The starting design is a 113-residue nanobody that sits against the helices of the flagellar secretion chaperone FliS and an extended stretch near its amino terminus. None of the binders described here has been made or assayed, so every structure and every effect on binding is a prediction.

Target sequence: MQGFGSFGARAYASVGVETKVTSSNPHALVLMLFDGALDSVQRALVCLEEKDIPGKAKAIVRADRIISEGLRASLDPSTGGQLAERLEALYDYMSRRLVVANAGNDPDALLEVQKLLRELRGAWAEISPTAQAA

Starting nanobody: QVQLQESGGGLVQAGGSLRLSCAASGNISSFGTMGWYRQAPGKEREFVAAINYDGITLYADSVKGRFTISRDNAKNTVYLQMNSLKPEDTAVYYCASDFGDYWGQGTQVTVSS

Folding the sequences together gives this model.
């Protein structure tokens, strides 16, 4: 059986961590990936306000890697069906919006991605049974 | 922008316990995830544990049930309580933030049999 540890290791590695992550808690891993992407988008917005264009670009690239490589790598196409296909399309959309934001220094595109990430994170947090029975 | 300083490593016999600390300076309290990684000689660095700002935790399968990560956001400090230590846990332990954006210098943990 391919465990969630294999998924977790790939997802974490693809966002720039030079280590393999082995964990049987994919729900927490995905939440942490959403948090990382949200942090990176917020950093890009701050950089734009401060006119730090190199910092903005670095933050957008990191957000895009987390979304297109980390979050996408956490999808299980063999068991996810239509939900996995819809999430993949949404991740692709957000990646394209990040390219637009980066090329045009466009805060509206960043805010759109931020809103989508918050909605997805919220839905993810509500779907999975929590380990703490909360 | 963020600086991390680990402490608490040392030599301990198998079955023993150690508590590692990672003091952070800078702003790590918003959306930051903090974690512990380790690297034994000649091996790749591996994930040990992570904790987000809200206290949600993630553990490598090899340490689950033996190690506990916690954080004190008022002190900007993350802890790793390591119980039931095995010789295989011998490594340099690194604190890291935001998926490895920032790394500490590492602290040596040696578990003798």
């Amino acid at each position: 059986m391919q465990g969630f540890g294999s998924f977790g290791a790939r997802a974490y590695a693809s966002v720039g961590v030079e280590t393999k992550v082995t964990s049987s808690n994919p729900h927490a891993l995905v939440l942490m990936l959403f948090d990382g992407a949200l942090d990176s988008v917020q950093r890009a917005l701050v950089c734009l306000e401060e006119k730090d264009i190199p910092g903005k670009a670095k933050a957008i690239v990191r957000a895009d890697r987390i979304i297109s490589e980390g979050l996408r790598a956490s999808l299980d196409p063999s068991t996810g069906g239509q939900l996995a296909e819809r999430l993949e399309a949404l991740y692709d959309y957000m990646s394209r919006r990040l390219v637009v934001a980066n090329a045009g220094n466009d805060p509206d595109a960043l805010l759109e991605v931020q809103k989508l990430l918050r909605e997805l994170r919220g839905a993810w947090a509500e779907i999975s049974p929590t380990a703490q029975a909360a | 922008q963020v600086q991390l300083q680990e402490s608490g490593g040392g030599l301990v016999q198998a079955g023993g316990s150690l508590r590692l600390s990672c003091a952070a300076s800078g702003n790590i309290s918003s959306f930051g995830t903090m974690g512990w990684y380790r690297q034994a000689p000649g091996k790749e660095r591996e994930f040990v544990a992570a904790i987000n700002y809200d206290g949600i935790t993630l553990y490598a399968d090899s340490v689950k049930g033996r190690f506990t990560i916690s954080r004190d956001n008022a002190k900007n400090t993350v802890y790793l309580q390591m119980n039931s230590l095995k010789p295989e846990d011998t490594a340099v332990y690194y604190c890291a933030s935001d998926f490895g954006d920032y790394w500490g210098q590492g602290t040596q943990v040696t578990v003798s049999s």

Residues are numbered sequentially along each chain, without an antibody numbering scheme. From the binder's CDR2 loop, Ala50 and Leu58 rest on target Met32, while Asn52 hydrogen-bonds to target Asp35. From CDR3, Phe99 covers a largely nonpolar patch that also includes target Met32, and Asp101 forms salt bridges with target Arg43 and Arg62. The binder's framework residues Tyr37, Phe47 and Asp61 line the target's extended stretch. Each mutant is compared with the parent sequence, the best design up to that point.

## Mutant 1: positions 54 and 101

Change aspartate 54 to phenylalanine and aspartate 101 to glutamine, and predicted binding ends up far weaker. Binder Asp54 only grazes target Arg121, whereas Asp101 pairs with target Arg43 and Arg62. The mutant cannot be placed reliably. Neutral glutamine cannot keep those salt bridges, a plausible cost, though the phenylalanine may contribute.

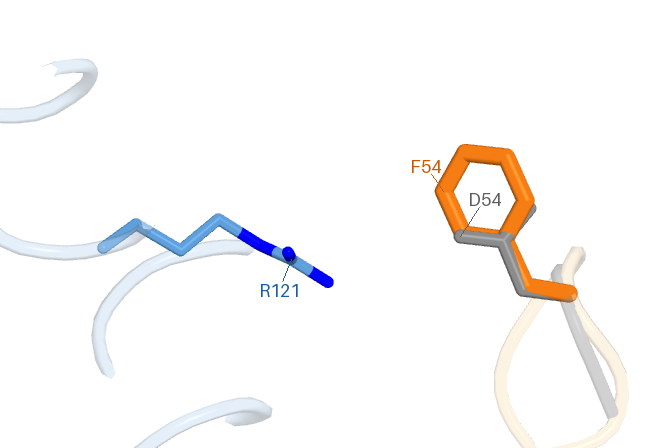
Aspartate 54 to phenylalanine, overlaid on the parent's pose near target Arg121, with the old side chain gray, the new one orange and target residues blue. Only one of the repeated predictions is pictured each time, with dashes for its possible hydrogen bonds; a bond that most other predictions lack is treated as absent in the text.

## Mutant 2: positions 52 and 56

In simulations of the complex, the mutant changing asparagine 52 to leucine and isoleucine 56 to leucine is predicted to bind far less favorably than the parent sequence. Binder Asn52 hydrogen-bonds to target Asp35, and Ile56 leans on target Leu31. The new contacts are uncertain, but a hydrocarbon at 52 may leave the target's carboxylate without a partner.

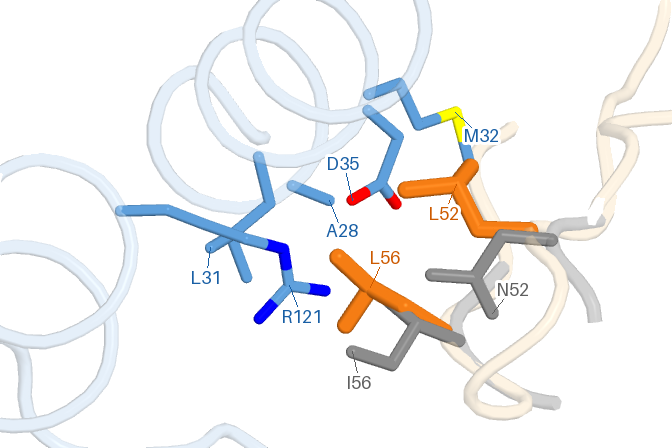
Asparagine 52 and isoleucine 56 to leucines, overlaid on the parent's pose near target Leu31, Met32 and Asp35.

## Mutant 3: positions 58 and 59

Changing leucine 58 to isoleucine and tyrosine 59 to phenylalanine likely makes the nanobody a looser binder. Its Leu58 nestles among target Ser23, Asn25, Leu29 and Met32. Tyr59 bonds to target Ser23 through its backbone, which phenylalanine retains. Suspicion therefore falls on isoleucine's different branching, though no dependable pose confirms this.

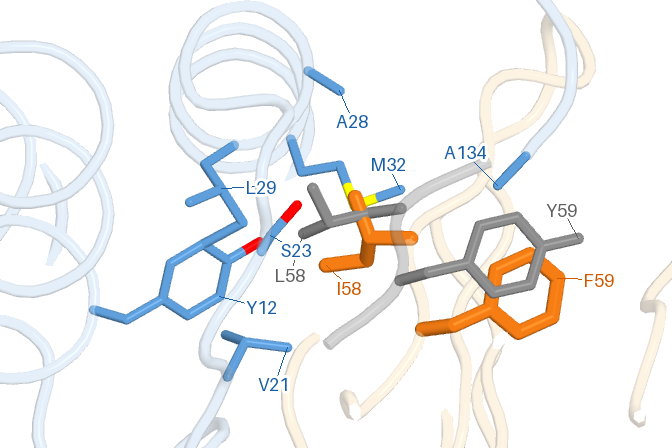
Leucine 58 to isoleucine and tyrosine 59 to phenylalanine, near target Ser23, Leu29 and Met32.

## Mutant 4: positions 52 and 58

Asparagine 52 to tyrosine with leucine 58 to isoleucine: likely a poorer binder than the parent sequence. How it docks is unresolved. A bulky ring may be unable to reproduce the hydrogen bond to target Asp35, and isoleucine may disturb the neighboring fit against target Met32.

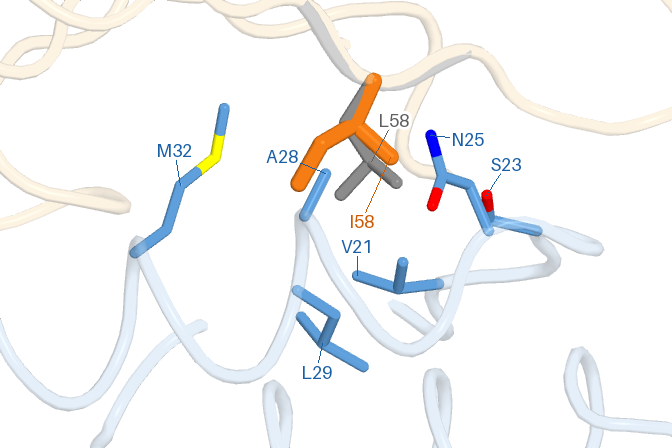
Leucine 58 to isoleucine, overlaid on the parent's pose near target Asn25, Leu29 and Met32.

## Mutant 5: positions 98 and 99

From what the model says, changing aspartate 98 to tyrosine and phenylalanine 99 to leucine likely diminishes binding. Binder Asp98 makes a backbone hydrogen bond to target Arg62, and Phe99 spreads across target Tyr12, Val15, Val17, Met32, Leu33, Gly36 and Arg62. Leucine may underfill that surface, or tyrosine may crowd it; the mutant's placement is too uncertain to tell.

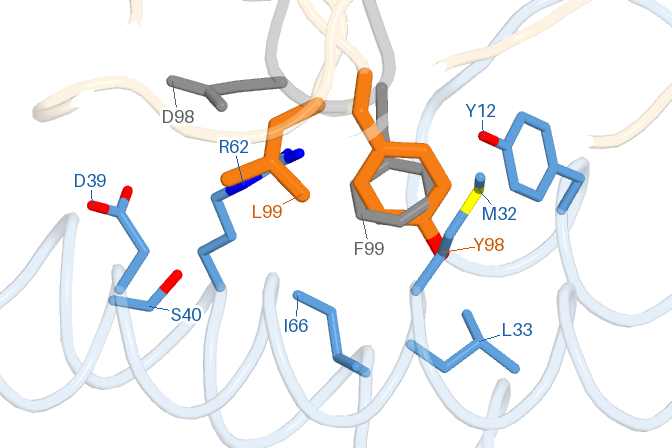
Aspartate 98 to tyrosine and phenylalanine 99 to leucine, overlaid on the parent's pose near target Met32, Asp39 and Arg62.

## Mutant 6: positions 33 and 58

Change threonine 33 to tyrosine and leucine 58 to proline, and the nanobody is expected to bind much more weakly. Its Thr33 lightly brushes target Tyr12 and Met32, where a large ring may not fit. Proline lacks both leucine's reach and a backbone NH, so it could spoil packing and local structure. Without a trustworthy pose, both explanations remain conjecture.

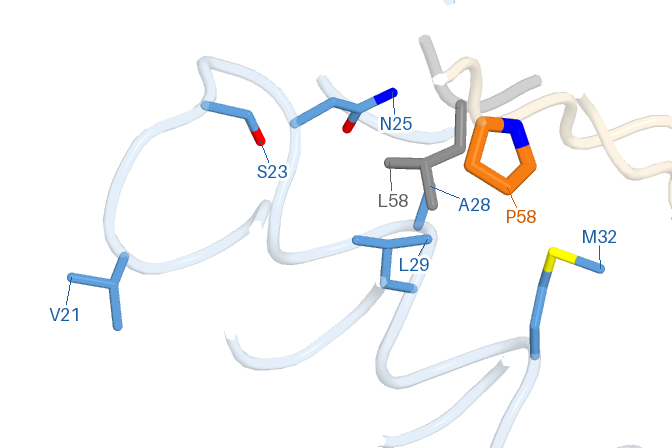
Leucine 58 to proline, near target Ser23, Leu29 and Met32.

## Mutant 7: positions 31 and 58

In the simulated complex, the mutant changing phenylalanine 31 to isoleucine and leucine 58 to isoleucine is predicted to bind less favorably than the parent sequence. No clear arrangement emerges. Since binder Phe31 scarcely reaches target Asp39, replacing the well-packed Leu58 seems the likelier cause.

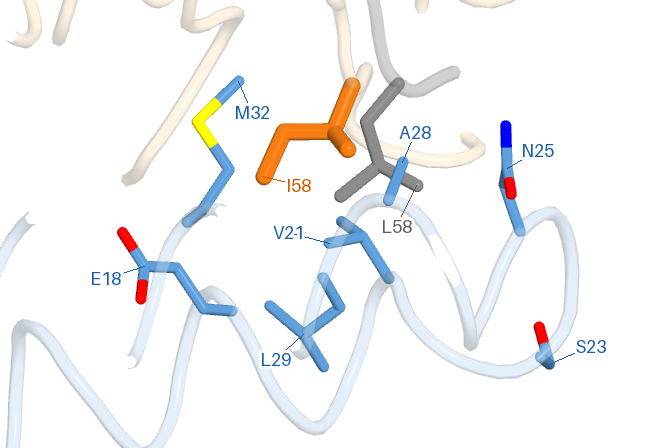
Leucine 58 to isoleucine, near target Val21, Leu29 and Met32.

## Mutant 8: positions 98 and 99

Changing aspartate 98 to glutamine and phenylalanine 99 to isoleucine likely makes binding neither tighter nor looser, and the parent sequence stands. Binder Gln98 removes a negative charge beside target Asp39 and hydrogen-bonds to the backbone of target Met32. Ile99 meets target Gly36, Asp39 and Arg62 but gives up the nonpolar side chains the ring covered. Some contacts with target Ser23 and Ser24 also go. Relief of charge repulsion may offset these losses.

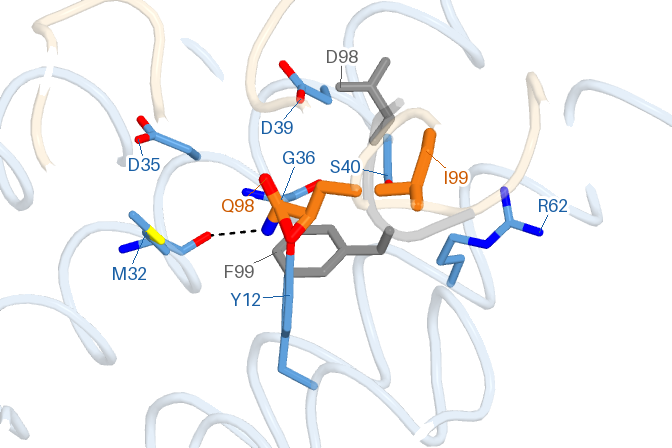
Aspartate 98 to glutamine and phenylalanine 99 to isoleucine near target Met32, Asp39 and Arg62, with the parent overlaid on the mutant's pose.

## Mutant 9: position 98

Aspartate 98 to asparagine in the binder: likely a better binder than the parent sequence. Asn98 keeps the backbone hydrogen bond to target Arg62 and adds a bond to target Ser40. The amide has nearly aspartate's shape without its charge, which probably suits a site beside target Asp39.

Elsewhere, binder Lys64 gains a bond to target Ser24, and Asp61 bonds differently to target Thr22, while binder Tyr37 loses its packing against target Thr19 and Tyr59 its bond to target Ser23. The substitution is carried forward.

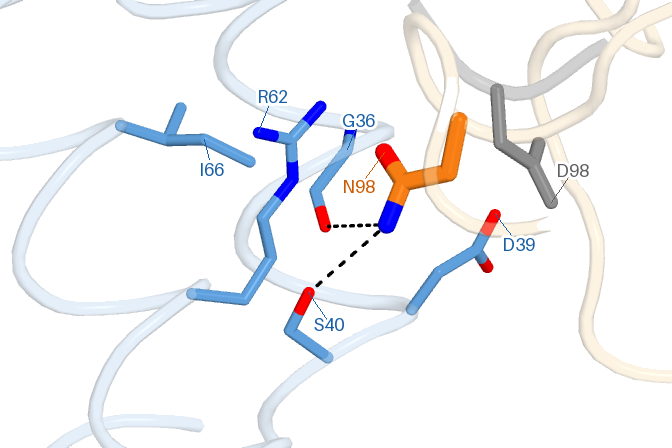
Aspartate 98 to asparagine, near target Asp39, Ser40 and Arg62.

## Mutant 10: positions 27 and 56

According to the model, changing asparagine 27 to tyrosine and isoleucine 56 to serine likely enhances binding. Binder Asn27 only skims target Arg43 and Val46, whereas Tyr27 lies against Arg43, whose flat guanidinium and long stem generally suit aromatic rings. Binder Ile56, by now resting on target Ala28, gives way to a serine that just reaches target Met32.

The pose shifts, bringing binder Tyr37, Asn52 and Phe99 against target Thr19, Asp35 and Val21, respectively, and breaking the bond from Asp61 to target Thr22. Neither substitution can be credited alone, and both enter the parent sequence.

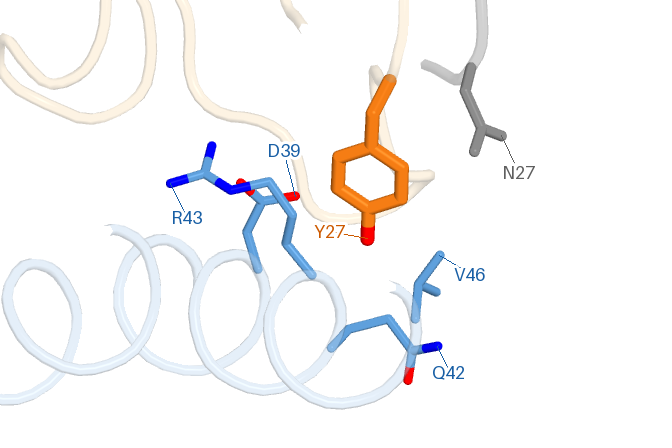
Asparagine 27 to tyrosine, near target Gln42, Arg43 and Val46.

## Mutant 11: positions 27 and 101

Change tyrosine 27 to glutamate and aspartate 101 to tryptophan, and computed binding ends up far weaker. In the parent, Asp101 now forms salt bridges with target Arg43 and Lys58 and rests on Arg62. The mutant's geometry is doubtful, but tryptophan offers this basic cluster no charge, and glutamate apparently cannot compensate while displacing the ring at 27.

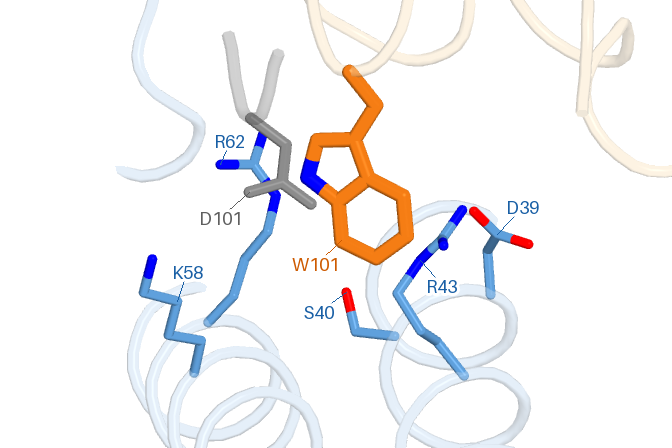
Aspartate 101 to tryptophan, near target Arg43, Lys58 and Arg62.

## Mutant 12: positions 27 and 58

Simulated with the target, the mutant changing tyrosine 27 to asparagine and leucine 58 to isoleucine is expected to bind much less favorably than the parent sequence. It has no well-defined pose. Removing the ring from target Arg43 may compound a poorer fit against target Ser23, Leu29 and Met32.

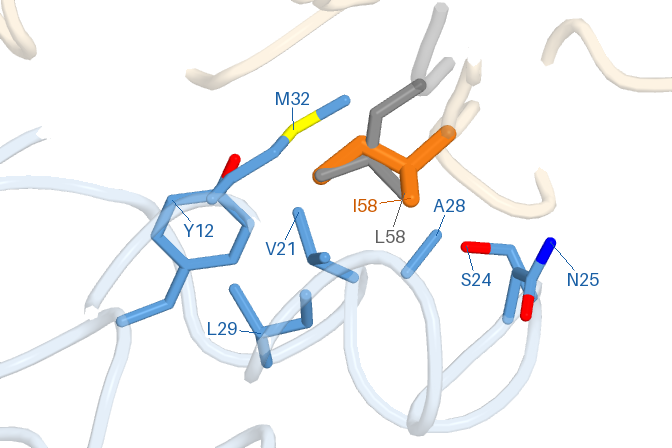
Leucine 58 to isoleucine, near target Ala28, Leu29 and Met32.

## Mutant 13: positions 27 and 100

Changing tyrosine 27 to histidine and glycine 100 to arginine likely makes the nanobody a far looser binder. Its Gly100 lies at the fringe of target Glu18 and Arg62. Arginine could crowd the loop or repel the target's basic cluster, and histidine offers target Arg43 a smaller ring. The mutant's own contacts cannot be assigned.

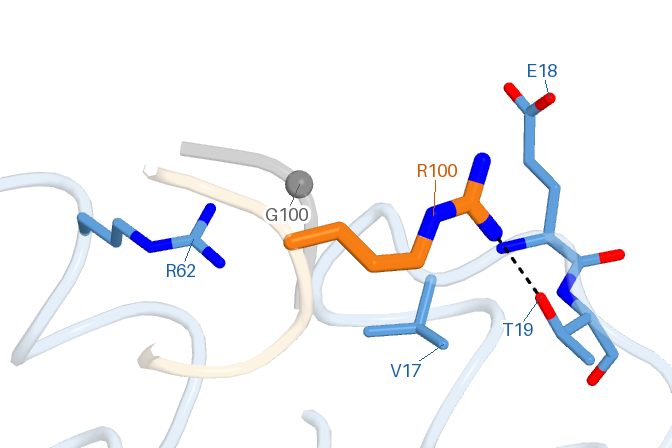
Glycine 100 to arginine, near target Glu18 and Arg62.

## Mutant 14: positions 58 and 59

Leucine 58 to valine with tyrosine 59 to leucine: likely a much poorer binder than the parent sequence. The shorter Val58 touches target Ala28 and Met32 but loses Ser23 and Leu29. Binder position 59 makes only glancing contact before and after. Farther off, binder Phe99 leaves target Val17 and Val21, and Asp101 loses its salt bridge to target Lys58, suggesting that a change in CDR2 can unseat CDR3.

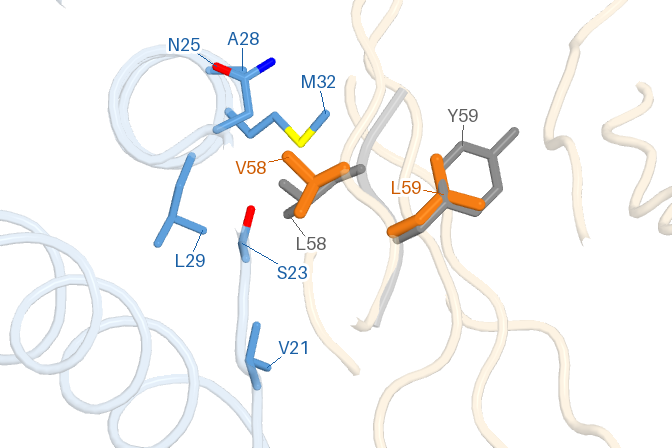
Leucine 58 to valine and tyrosine 59 to leucine, near target Ser23, Ala28, Leu29 and Met32.

## Mutant 15: positions 31 and 58

By the model's account, changing phenylalanine 31 to isoleucine and leucine 58 to isoleucine in the current parent sequence likely diminishes binding sharply. As in mutant 7, the docking is uncertain and binder Phe31 hardly meets target Asp39. Disrupted packing at 58 is again the simpler reading, though Phe31 might help shape its own loop.

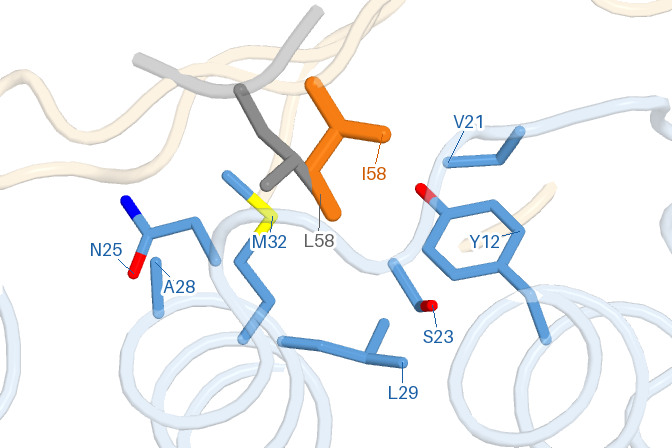
Leucine 58 to isoleucine, near target Ser23, Leu29 and Met32.

## Mutant 16: positions 33 and 56

Change threonine 33 to valine and serine 56 to threonine, and predicted binding ends up stronger. Binder Thr33 merely skirts target Met32, Asp35 and Gly36, whereas Val33 presses against Asp35. The added methyl of Thr56 accompanies closer packing against target Met32, and binder Leu58 regains target Asn25. These small additions of nonpolar surface plausibly improve the fit, though their shares are unknown. Both are kept.

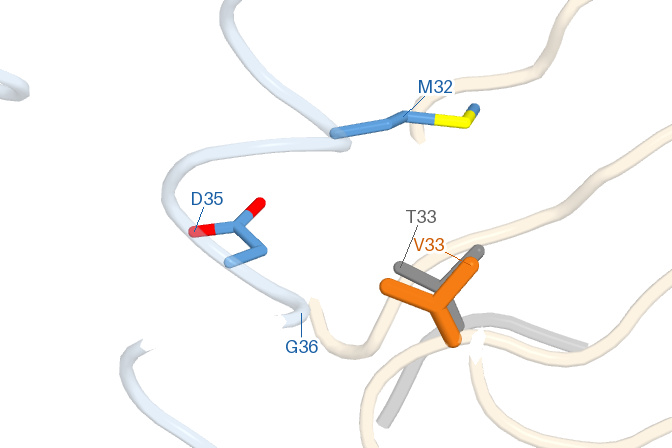
Threonine 33 to valine, near target Met32, Asp35 and Gly36.

## What FliS asks of a binder

Mutant 16 is the best design overall and is predicted to bind far better than the start, from which it differs by carrying Tyr27, Val33, Thr56 and Asn98.

Final nanobody: QVQLQESGGGLVQAGGSLRLSCAASGYISSFGVMGWYRQAPGKEREFVAAINYDGTTLYADSVKGRFTISRDNAKNTVYLQMNSLKPEDTAVYYCASNFGDYWGQGTQVTVSS

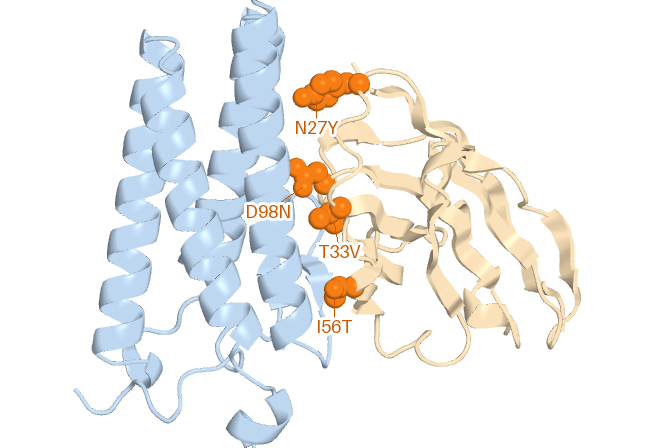
The whole final complex, with the target pale blue, the binder pale orange and side chains that differ from the start as orange spheres.

The predictions favor a nonpolar center over target Leu29, Met32 and Leu33, supplied by binder Ala50, Leu58 and Phe99. Every mutant with isoleucine, valine or proline at 58 fares worse, although each carries a second substitution. Phenylalanine at 99 gives broad coverage, but isoleucine is tolerated alongside Gln98. Beside this center, compact valine at 33 and threonine at 56 are favored as a pair.

Around it, the predictions favor matching the target's charges. Binder position 98 does best with a small neutral amide beside target Asp39 and Ser40, the only gain traced to a single substitution. The best design keeps Asp101 against target Lys58 and Arg62, Asp54 against target Arg121, and hydrogen bonds from Asn52 to target Asp35 and from Asp61 to target Ser24. Its Tyr27 rests on target Arg43.

The changes to avoid, on evidence largely from paired substitutions, are reshaping Leu58, replacing Asn52 or Tyr27, removing the charge at 101, and placing like charges together, whether aspartate at 98 or arginine at 100.